The starting design is a nanobody that sits against a mostly loop-built surface of NirD, the small subunit of a nitrite reductase from Actinomycetes, using all three CDRs and part of its framework. Every structure and binding effect here is a computed estimate, plausible perhaps, but never measured.

Target: MGGTVVEIASADGWTPVCRLDDLIPGRGVAALVDGAQVAVFRGLGDEVYAVGNLDPFSGAYVISRGIVGSRGGVPMVMSPMYKEAFDLRTGLCLDADDEAVALPVYQVRVQTAVAAEVG

Starting binder: QVQLQESGGGLVQPGGSLRLSCAASGFTVGEHYMSWVRQAPGEGREWVSSIFGGGNLTYYADSVKGRFTIARDNVKNTLYLLMDSLKSDDTAVYYCARLEPGRGRKFSWGQGTQVTVSS

In silico complex, binder last:
Amino acid sequence: MGGTVVEIASADGWTPVCRLDDLIPGRGVAALVDGAQVAVFRGLGDEVYAVGNLDPFSGAYVISRGIVGSRGGVPMVMSPMYKEAFDLRTGLCLDADDEAVALPVYQVRVQTAVAAEVG
Amino acid sequence: QVQLQESGGGLVQPGGSLRLSCAASGFTVGEHYMSWVRQAPGEGREWVSSIFGGGNLTYYADSVKGRFTIARDNVKNTLYLLMDSLKSDDTAVYYCARLEPGRGRKFSWGQGTQVTVSS
Repeated sequence: MGGTVVEIASADGWTPVCRLDDLIPGRGVAALVDGAQVAVFRGLGDEVYAVGNLDPFSGAYVISRGIVGSRGGVPMVMSPMYKEAFDLRTGLCLDADDEAVALPVYQVRVQTAVAAEVG
Repeated sequence: QVQLQESGGGLVQPGGSLRLSCAASGFTVGEHYMSWVRQAPGEGREWVSSIFGGGNLTYYADSVKGRFTIARDNVKNTLYLLMDSLKSDDTAVYYCARLEPGRGRKFSWGQGTQVTVSS
């Protein structure tokens, strides 16, 4: 598994951010992509998601420390600060009634690297 | 005391462009999570785009990605939505919104500006 790398779409094409094995299902890591903090999660079906790490409600960079789960079949992450849930595919806040809050969503891929590097 | 005033809407043909403005007073746009949200007649509100953080993190709904650009001018204290390649589905009232700081999940809203895309 050392050759399987998670990459996020960036200005330079694709930025490697971690190995797939570094992502424990249901947990996230923080990474830097084009100067932005990105929270990267692994779902229970080995789906990988990437959203912004900045929690707009608290102003803290904590989304990567959130709890991953599902709400009505929608994969989501719950911020540790005020417990807002965000849809991991769309970034939309599931707890805001007015559709005015989202996290940025990043394209992610899982790639078998030719020569694996551990960051 | 917090005020948001949208302008720049109008009637435009499919494929056309508009620039919406949201003049703000009572706070500094560069320090707050701000969004554009639209509502078509008889529909619920739909998140369009947001900007947050000092580094101009911008994000977009899939339905507008690649066609719309959110921007801000901190000197004029104004939020913008640059809309290109407009389609009939973009017809809506467009609102500027600011997330109030803290855990109340409350927003300040403008009155909206009408965008109509029709032949």

Numbering runs sequentially along each chain, without an antibody scheme. Binder residues Y33, S35, V37, W47, Y59, F107 and W109 line the target's stretch from D98 to P104. Binder F52 and L99 cover the target's nonpolar patch of L54, P56 and F57, while binder R103 and R105 reach toward target Y82 and E84.

Q: In CDR2, binder F52 rests against target L54 and P56. Judge the F52L variant: does predicted binding drop?

A: No, it climbs, and this variant becomes the current lead. Leucine keeps only the contact with target L54. It may fit more comfortably here, but the contacts alone do not explain the gain.

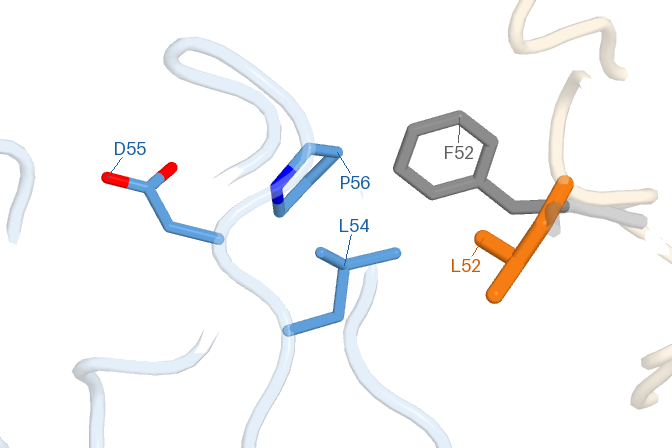
F52L is shown with the old side chain in gray, the new one in orange and target L54, D55 and P56 in blue. In every panel, a dashed line is a polar contact in that particular model; the text goes by what most predictions agree on, which may be fewer bonds.

Q: Binder Y33 touches target P56 and V101 and hydrogen-bonds to the target's A102 backbone. Binder L99 meets target P56 and F57, G102 grazes target F57 and Y82, and F107 meets target V101. What does Y33G/L99K/G102Y/F107I do to affinity?

A: Predicted affinity decreases sharply, and no reliable complex emerges. Removing a ring and putting charge against a nonpolar patch could both hurt, but the substitutions cannot be judged separately.

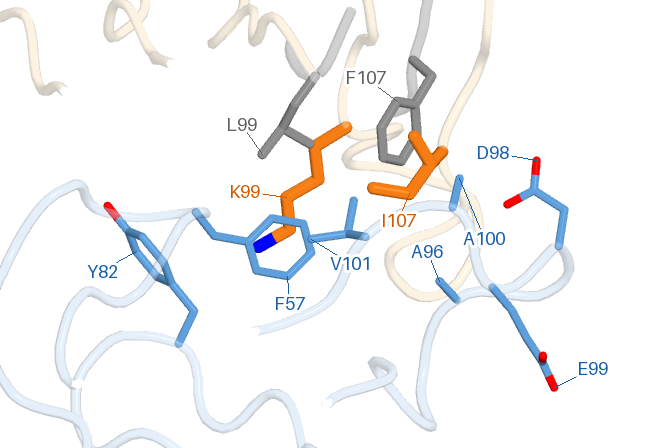
F107I and L99K appear with target F57, Y82 and D98 through V101.

Q: In CDR3, binder F107 leans on target V101. If the F107L variant were made, would it lose grip?

A: No, its grip is expected to tighten, making F52L/F107L the current lead. Leucine lies against target D98 and A100, and binder V37 picks up target E99. The smaller side chain may let this target loop settle closer to the framework.

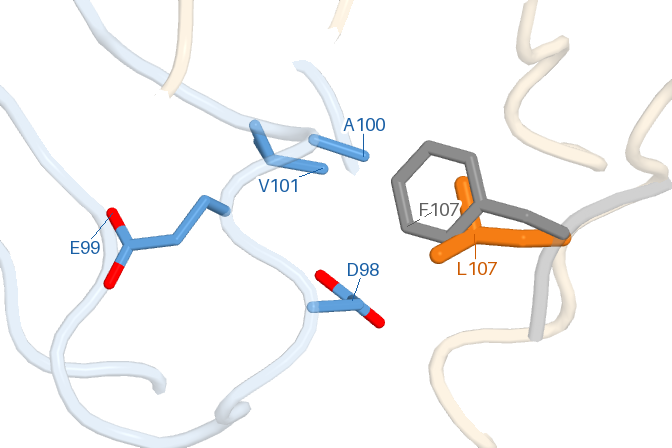
F107L is drawn beside target D98, E99, A100 and V101.

Q: Binder R105, also in CDR3, contacts target F57 and D95 and forms a salt bridge with target E84. In which direction does R105F push binding?

A: Far downward, by prediction. Phenylalanine finds no lasting partner, the binder shifts, and contacts with target D98 and E99 are lost elsewhere. A neutral ring cannot replace the charge pair, which probably helps anchor CDR3.

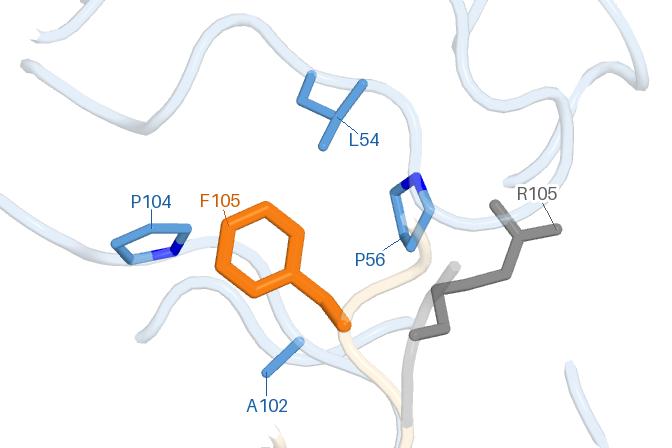
R105F is shown with the old binder laid onto the new pose, alongside target L54, P56, A102 and P104.

Q: In CDR2, binder Y59 lies along target A102, L103 and P104 and hydrogen-bonds to the A102 backbone. Judge Y59R: does binding drop?

A: Yes, modelled binding drops steeply, and the binder cannot be placed with confidence. Arginine can donate hydrogen bonds, but its flexible, charged chain is probably a poor replacement for a flat ring against alanine and proline.

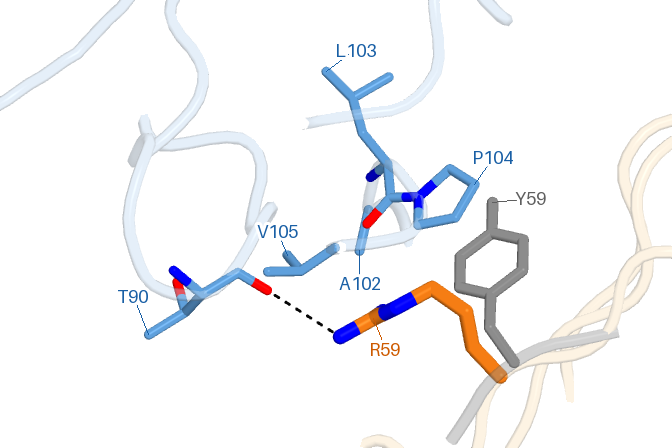
Y59R appears with target T90 and A102 through V105.

Q: Binder L52 touches target L54. How does L52R affect affinity?

A: Computed affinity decreases greatly. Arginine still reaches target L54, but the binder moves and loses framework contacts with target D98 and E99. This nonpolar spot seems ill suited to a long, charged side chain.

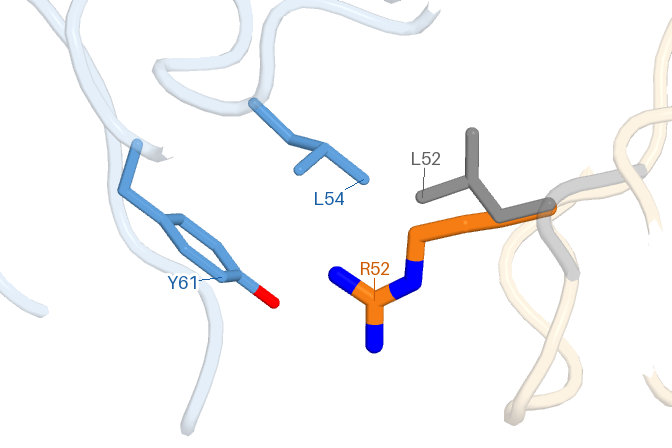
L52R is drawn with target L54 and Y61.

Q: Binder T58, in CDR2, has no consistent contact with the target. Would a T58S variant lose grip?

A: No, its predicted grip stays about the same, and F52L/F107L remains the current lead. Serine does not engage the target either, so the lost methyl group presumably matters little.

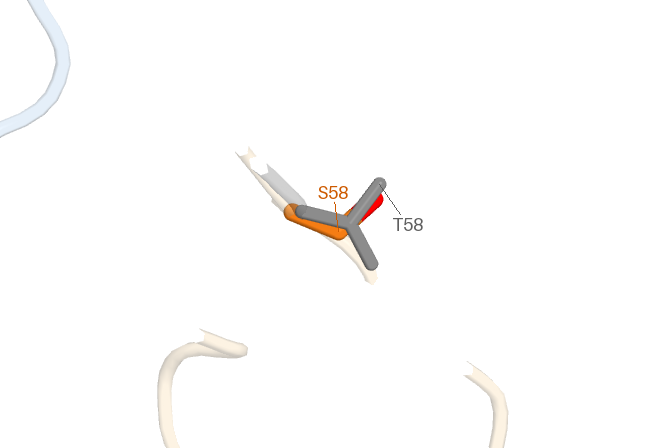
T58S is shown with no target residue near enough to draw.

Q: Binder Y33 and Y59 both bond to the backbone of target A102, R103 touches target Y82, and R105 pairs with target E84. Which way does Y33P/Y59P/R103P/R105F push binding?

A: Steeply downward in the prediction, with no trustworthy placement. R105F is already harmful alone, and the prolines probably add to the damage by removing contacting side chains and constraining the backbone.

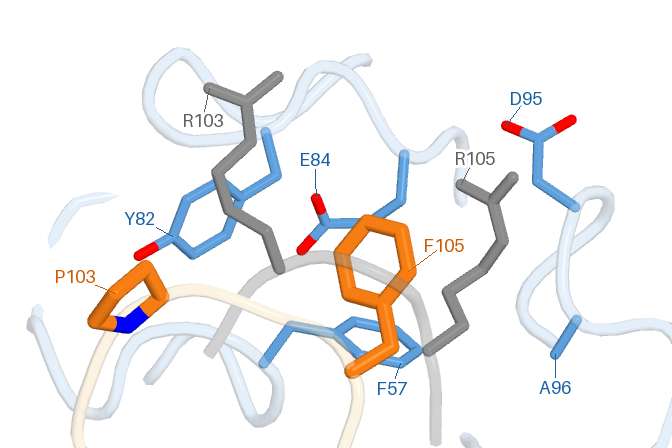
R105F and R103P appear with target F57, Y82, E84 and D95.

Q: Alongside the tyrosines' bonds to target A102, binder L99 meets target P56, F57 and V101, and G102 shares a backbone hydrogen bond with target F57. Judge Y33F/Y59N/L99T/G102A: does binding drop?

A: Yes, predicted binding drops heavily, leaving the arrangement uncertain. The binder loses a hydroxyl at 33, a ring at 59, nonpolar surface at 99 and flexibility at 102, and any of these could matter.

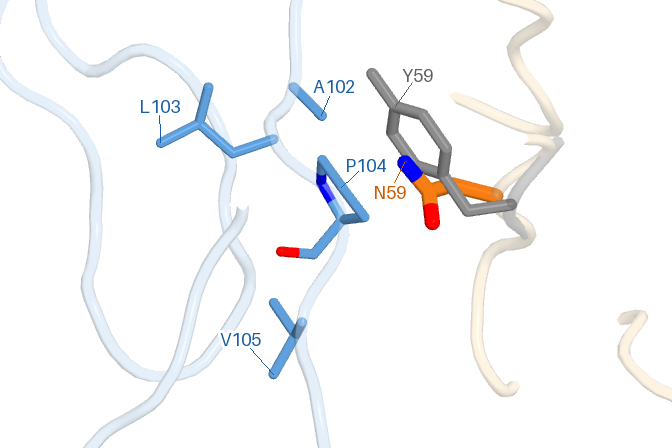
Y59N is shown with the variant laid onto the earlier design's pose, beside target A102 through V105.

Q: In CDR1, binder Y33 rests on target P56 and V101 while bonding to target A102. What is the effect of Y33S alone on affinity?

A: Expected affinity decreases sharply, and no convincing complex forms. Serine retains a hydroxyl, but is probably too short to reach the same backbone or fill the ring's space.

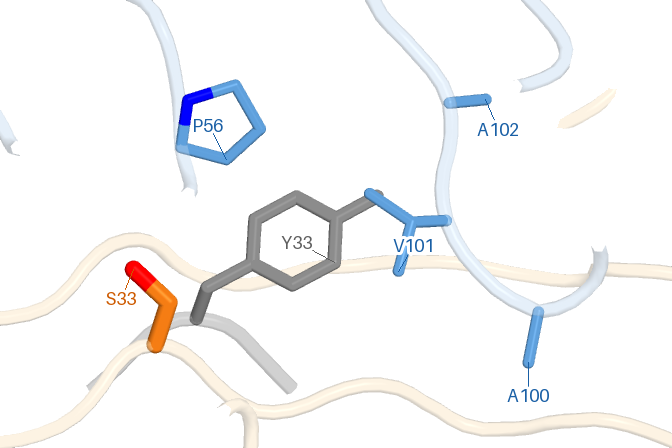
Y33S is drawn with target P56, A100, V101 and A102.

Q: Nearby, binder S35 sits against target A100 and hydrogen-bonds to its backbone. If S35M were made, would the binder lose grip?

A: Yes, its modelled grip loosens greatly, and its position becomes unclear. Methionine lacks the hydroxyl and likely crowds a place where the target loop comes close.

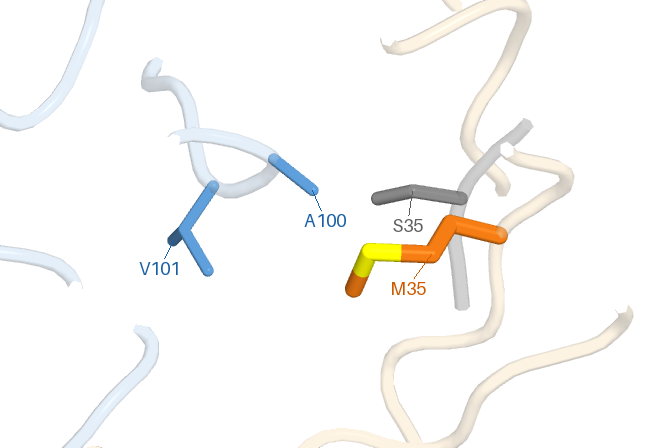
S35M appears beside target A100 and V101.

Q: In CDR2, binder L52 touches target L54, while binder G53, N56 and T58 have no regular target partner. In which direction does L52F/G53P/N56G/T58S push binding?

A: Upward, by prediction, and this variant, still carrying F107L, becomes the current lead. The restored F52 covers target L54 and P56, and binder L57 gains target P104. The other new residues stay off the target, so proline and glycine may act by reshaping the loop. Since leucine outdoes phenylalanine in the first round, the preference at 52 may depend on its neighbours, but no single substitution can take the credit.

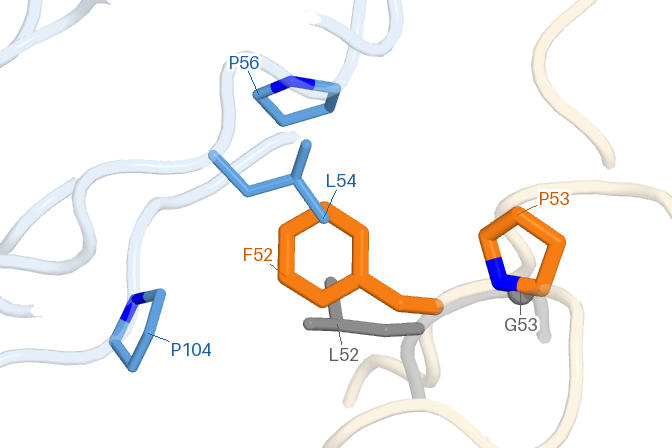
L52F and G53P are drawn with target L54, P56 and P104.

Q: Binder Y33 and Y59 still hold target A102, L99 meets target P56, F57 and V101, and R103 touches target Y82. How does Y33F/Y59N/L99I/R103I affect affinity?

A: Predicted affinity falls far below the current lead's, with no dependable binding mode. Y33F and Y59N recur from an earlier unfavourable set, which casts suspicion on them without isolating either.

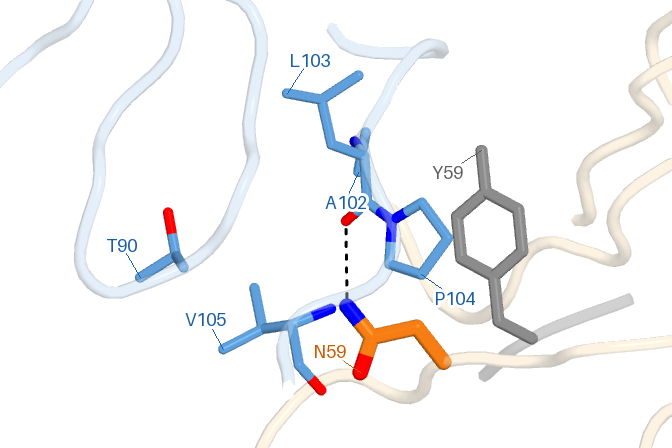
Y59N appears with target T90 and A102 through V105.

Q: Judge Y33E, which replaces the binder's ring against target P56 and V101: does binding drop?

A: Yes, computed binding drops a long way, and the binder has no well-defined seat. Glutamate brings charge to a nonpolar surface. Together with Y33S, this suggests that a polar group without the ring is not enough.

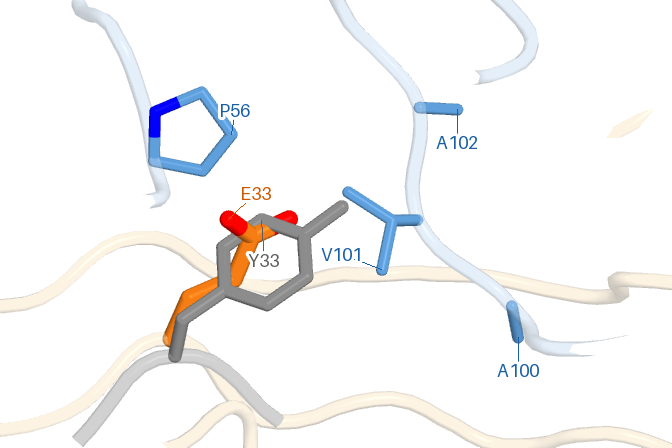
Y33E is drawn with target P56, A100, V101 and A102.

Q: Binder S35 keeps its bond to target A100 in the current lead. Would S35M lose grip in this background?

A: Yes, its grip is again predicted to loosen greatly. This time methionine is seen touching target V101, but the hydrogen bond is gone, binder V37 and L107 lose target A100, and binder R45 loses target E99. The extra bulk appears to lever the loop away.

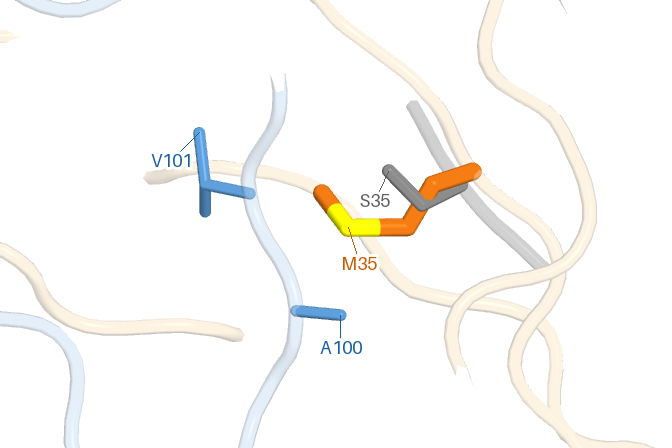
S35M is shown next to target A100 and V101.

Q: Binder P53 has no stable contact, L57 meets target P104, R105 meets target F57 and E84, and L107 meets target D98 and A100. Which way does P53W/L57F/R105G/L107F push binding?

A: Far downward in the model. Tryptophan reaches target L54, P56 and G59, the ring at 57 keeps target P104, and F107 meets target A100 and V101. Binder F52 gains target P104, and binder R45 trades its packing against target D98 and E99 for a salt bridge to D98. Glycine at 105, however, only brushes target F57. Losing the arginine may outweigh the added contacts, in keeping with R105F, though this round does not isolate it.

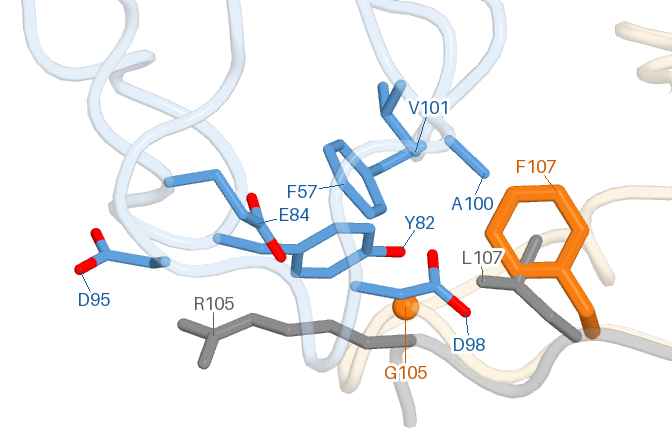
R105G and L107F appear with target F57, Y82, E84, D98, A100 and V101.

Q: Binder Y59 lines target A102 through P104, L99 and G102 engage target F57, and R103 touches target Y82. Judge Y59K/L99D/G102E/R103K: does binding drop?

A: Yes, predicted binding drops severely, and no credible complex results. New charges on largely nonpolar contacts are a likely cause, although the blame cannot be divided.

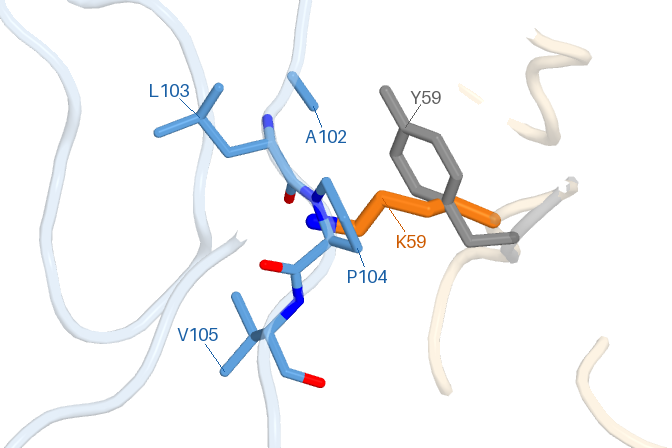
Y59K is shown with the variant laid onto the earlier design's pose, near target A102 through V105.

Q: Binder S35 fits closely against target A100 and bonds to its backbone. What does S35Y do to affinity?

A: Modelled affinity decreases greatly, and the docking is unresolved. Tyrosine has a hydroxyl, but at the end of a large ring. As with methionine, there is probably too little room.

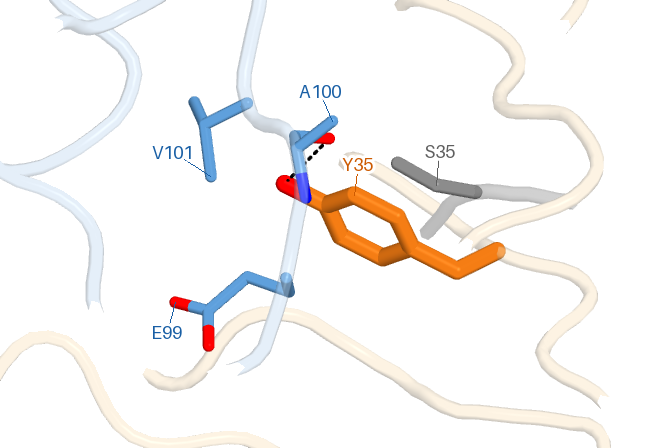
S35Y is drawn with target E99, A100 and V101.

Q: Binder Y33 and Y59 bond to target A102, L57 touches target P104, and R103 touches target Y82. If Y33N/L57N/Y59F/R103E were made, would it lose grip?

A: Yes, its expected grip loosens drastically, with no reliable placement, so the current lead stands. Losing the ring at 33 fits the earlier single substitutions, but the cost of removing only the hydroxyl at 59 remains unknown.

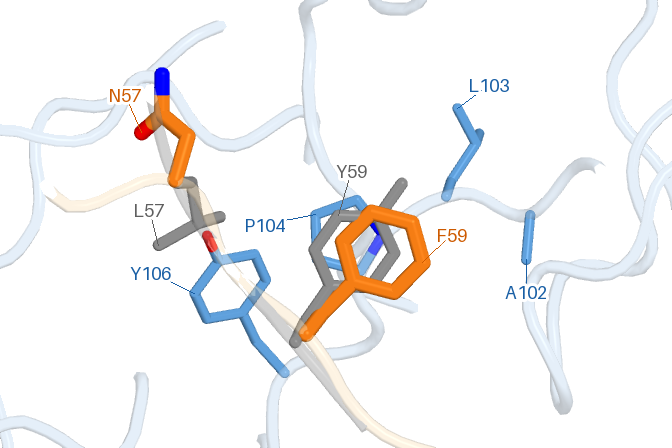
Y59F and L57N are shown with the variant laid onto the earlier design's pose, beside target A102, L103, P104 and Y106.

The best design overall is G53P/N56G/T58S/F107L, with a confidently modelled interface and far better predicted binding than the start.

Final binder: QVQLQESGGGLVQPGGSLRLSCAASGFTVGEHYMSWVRQAPGEGREWVSSIFPGGGLSYYADSVKGRFTIARDNVKNTLYLLMDSLKSDDTAVYYCARLEPGRGRKLSWGQGTQVTVSS

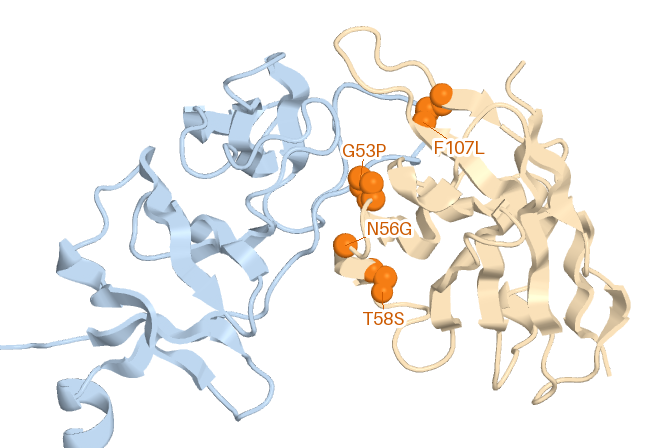
The whole final complex shows the target in pale blue, the binder in pale orange and side chains that differ from the start as orange spheres.

The predictions favor a binder that holds the target's D98 to P104 loop by both its backbone and its side chains. That means tyrosines at binder positions 33 and 59, each combining a ring with a hydrogen bond to target A102, and a small serine at 35 against target A100. Leucine is preferred to phenylalanine at binder 107, with framework V37, R45, W47 and W109 supporting the same loop.

Around target L54, P56 and F57, the favored designs keep nonpolar side chains at binder 52 and 99 and glycine at 102. Binder R105 faces target E84 and R103 faces target Y82, though positions 99, 102 and 103 are never varied alone. The favored CDR2 combines F52, P53, G56 and S58, with L57 reaching target P104. The predictions argue against bulk at binder 35, arginine at 52, loss of the ring at 33 or 59, and giving up the arginine at 105.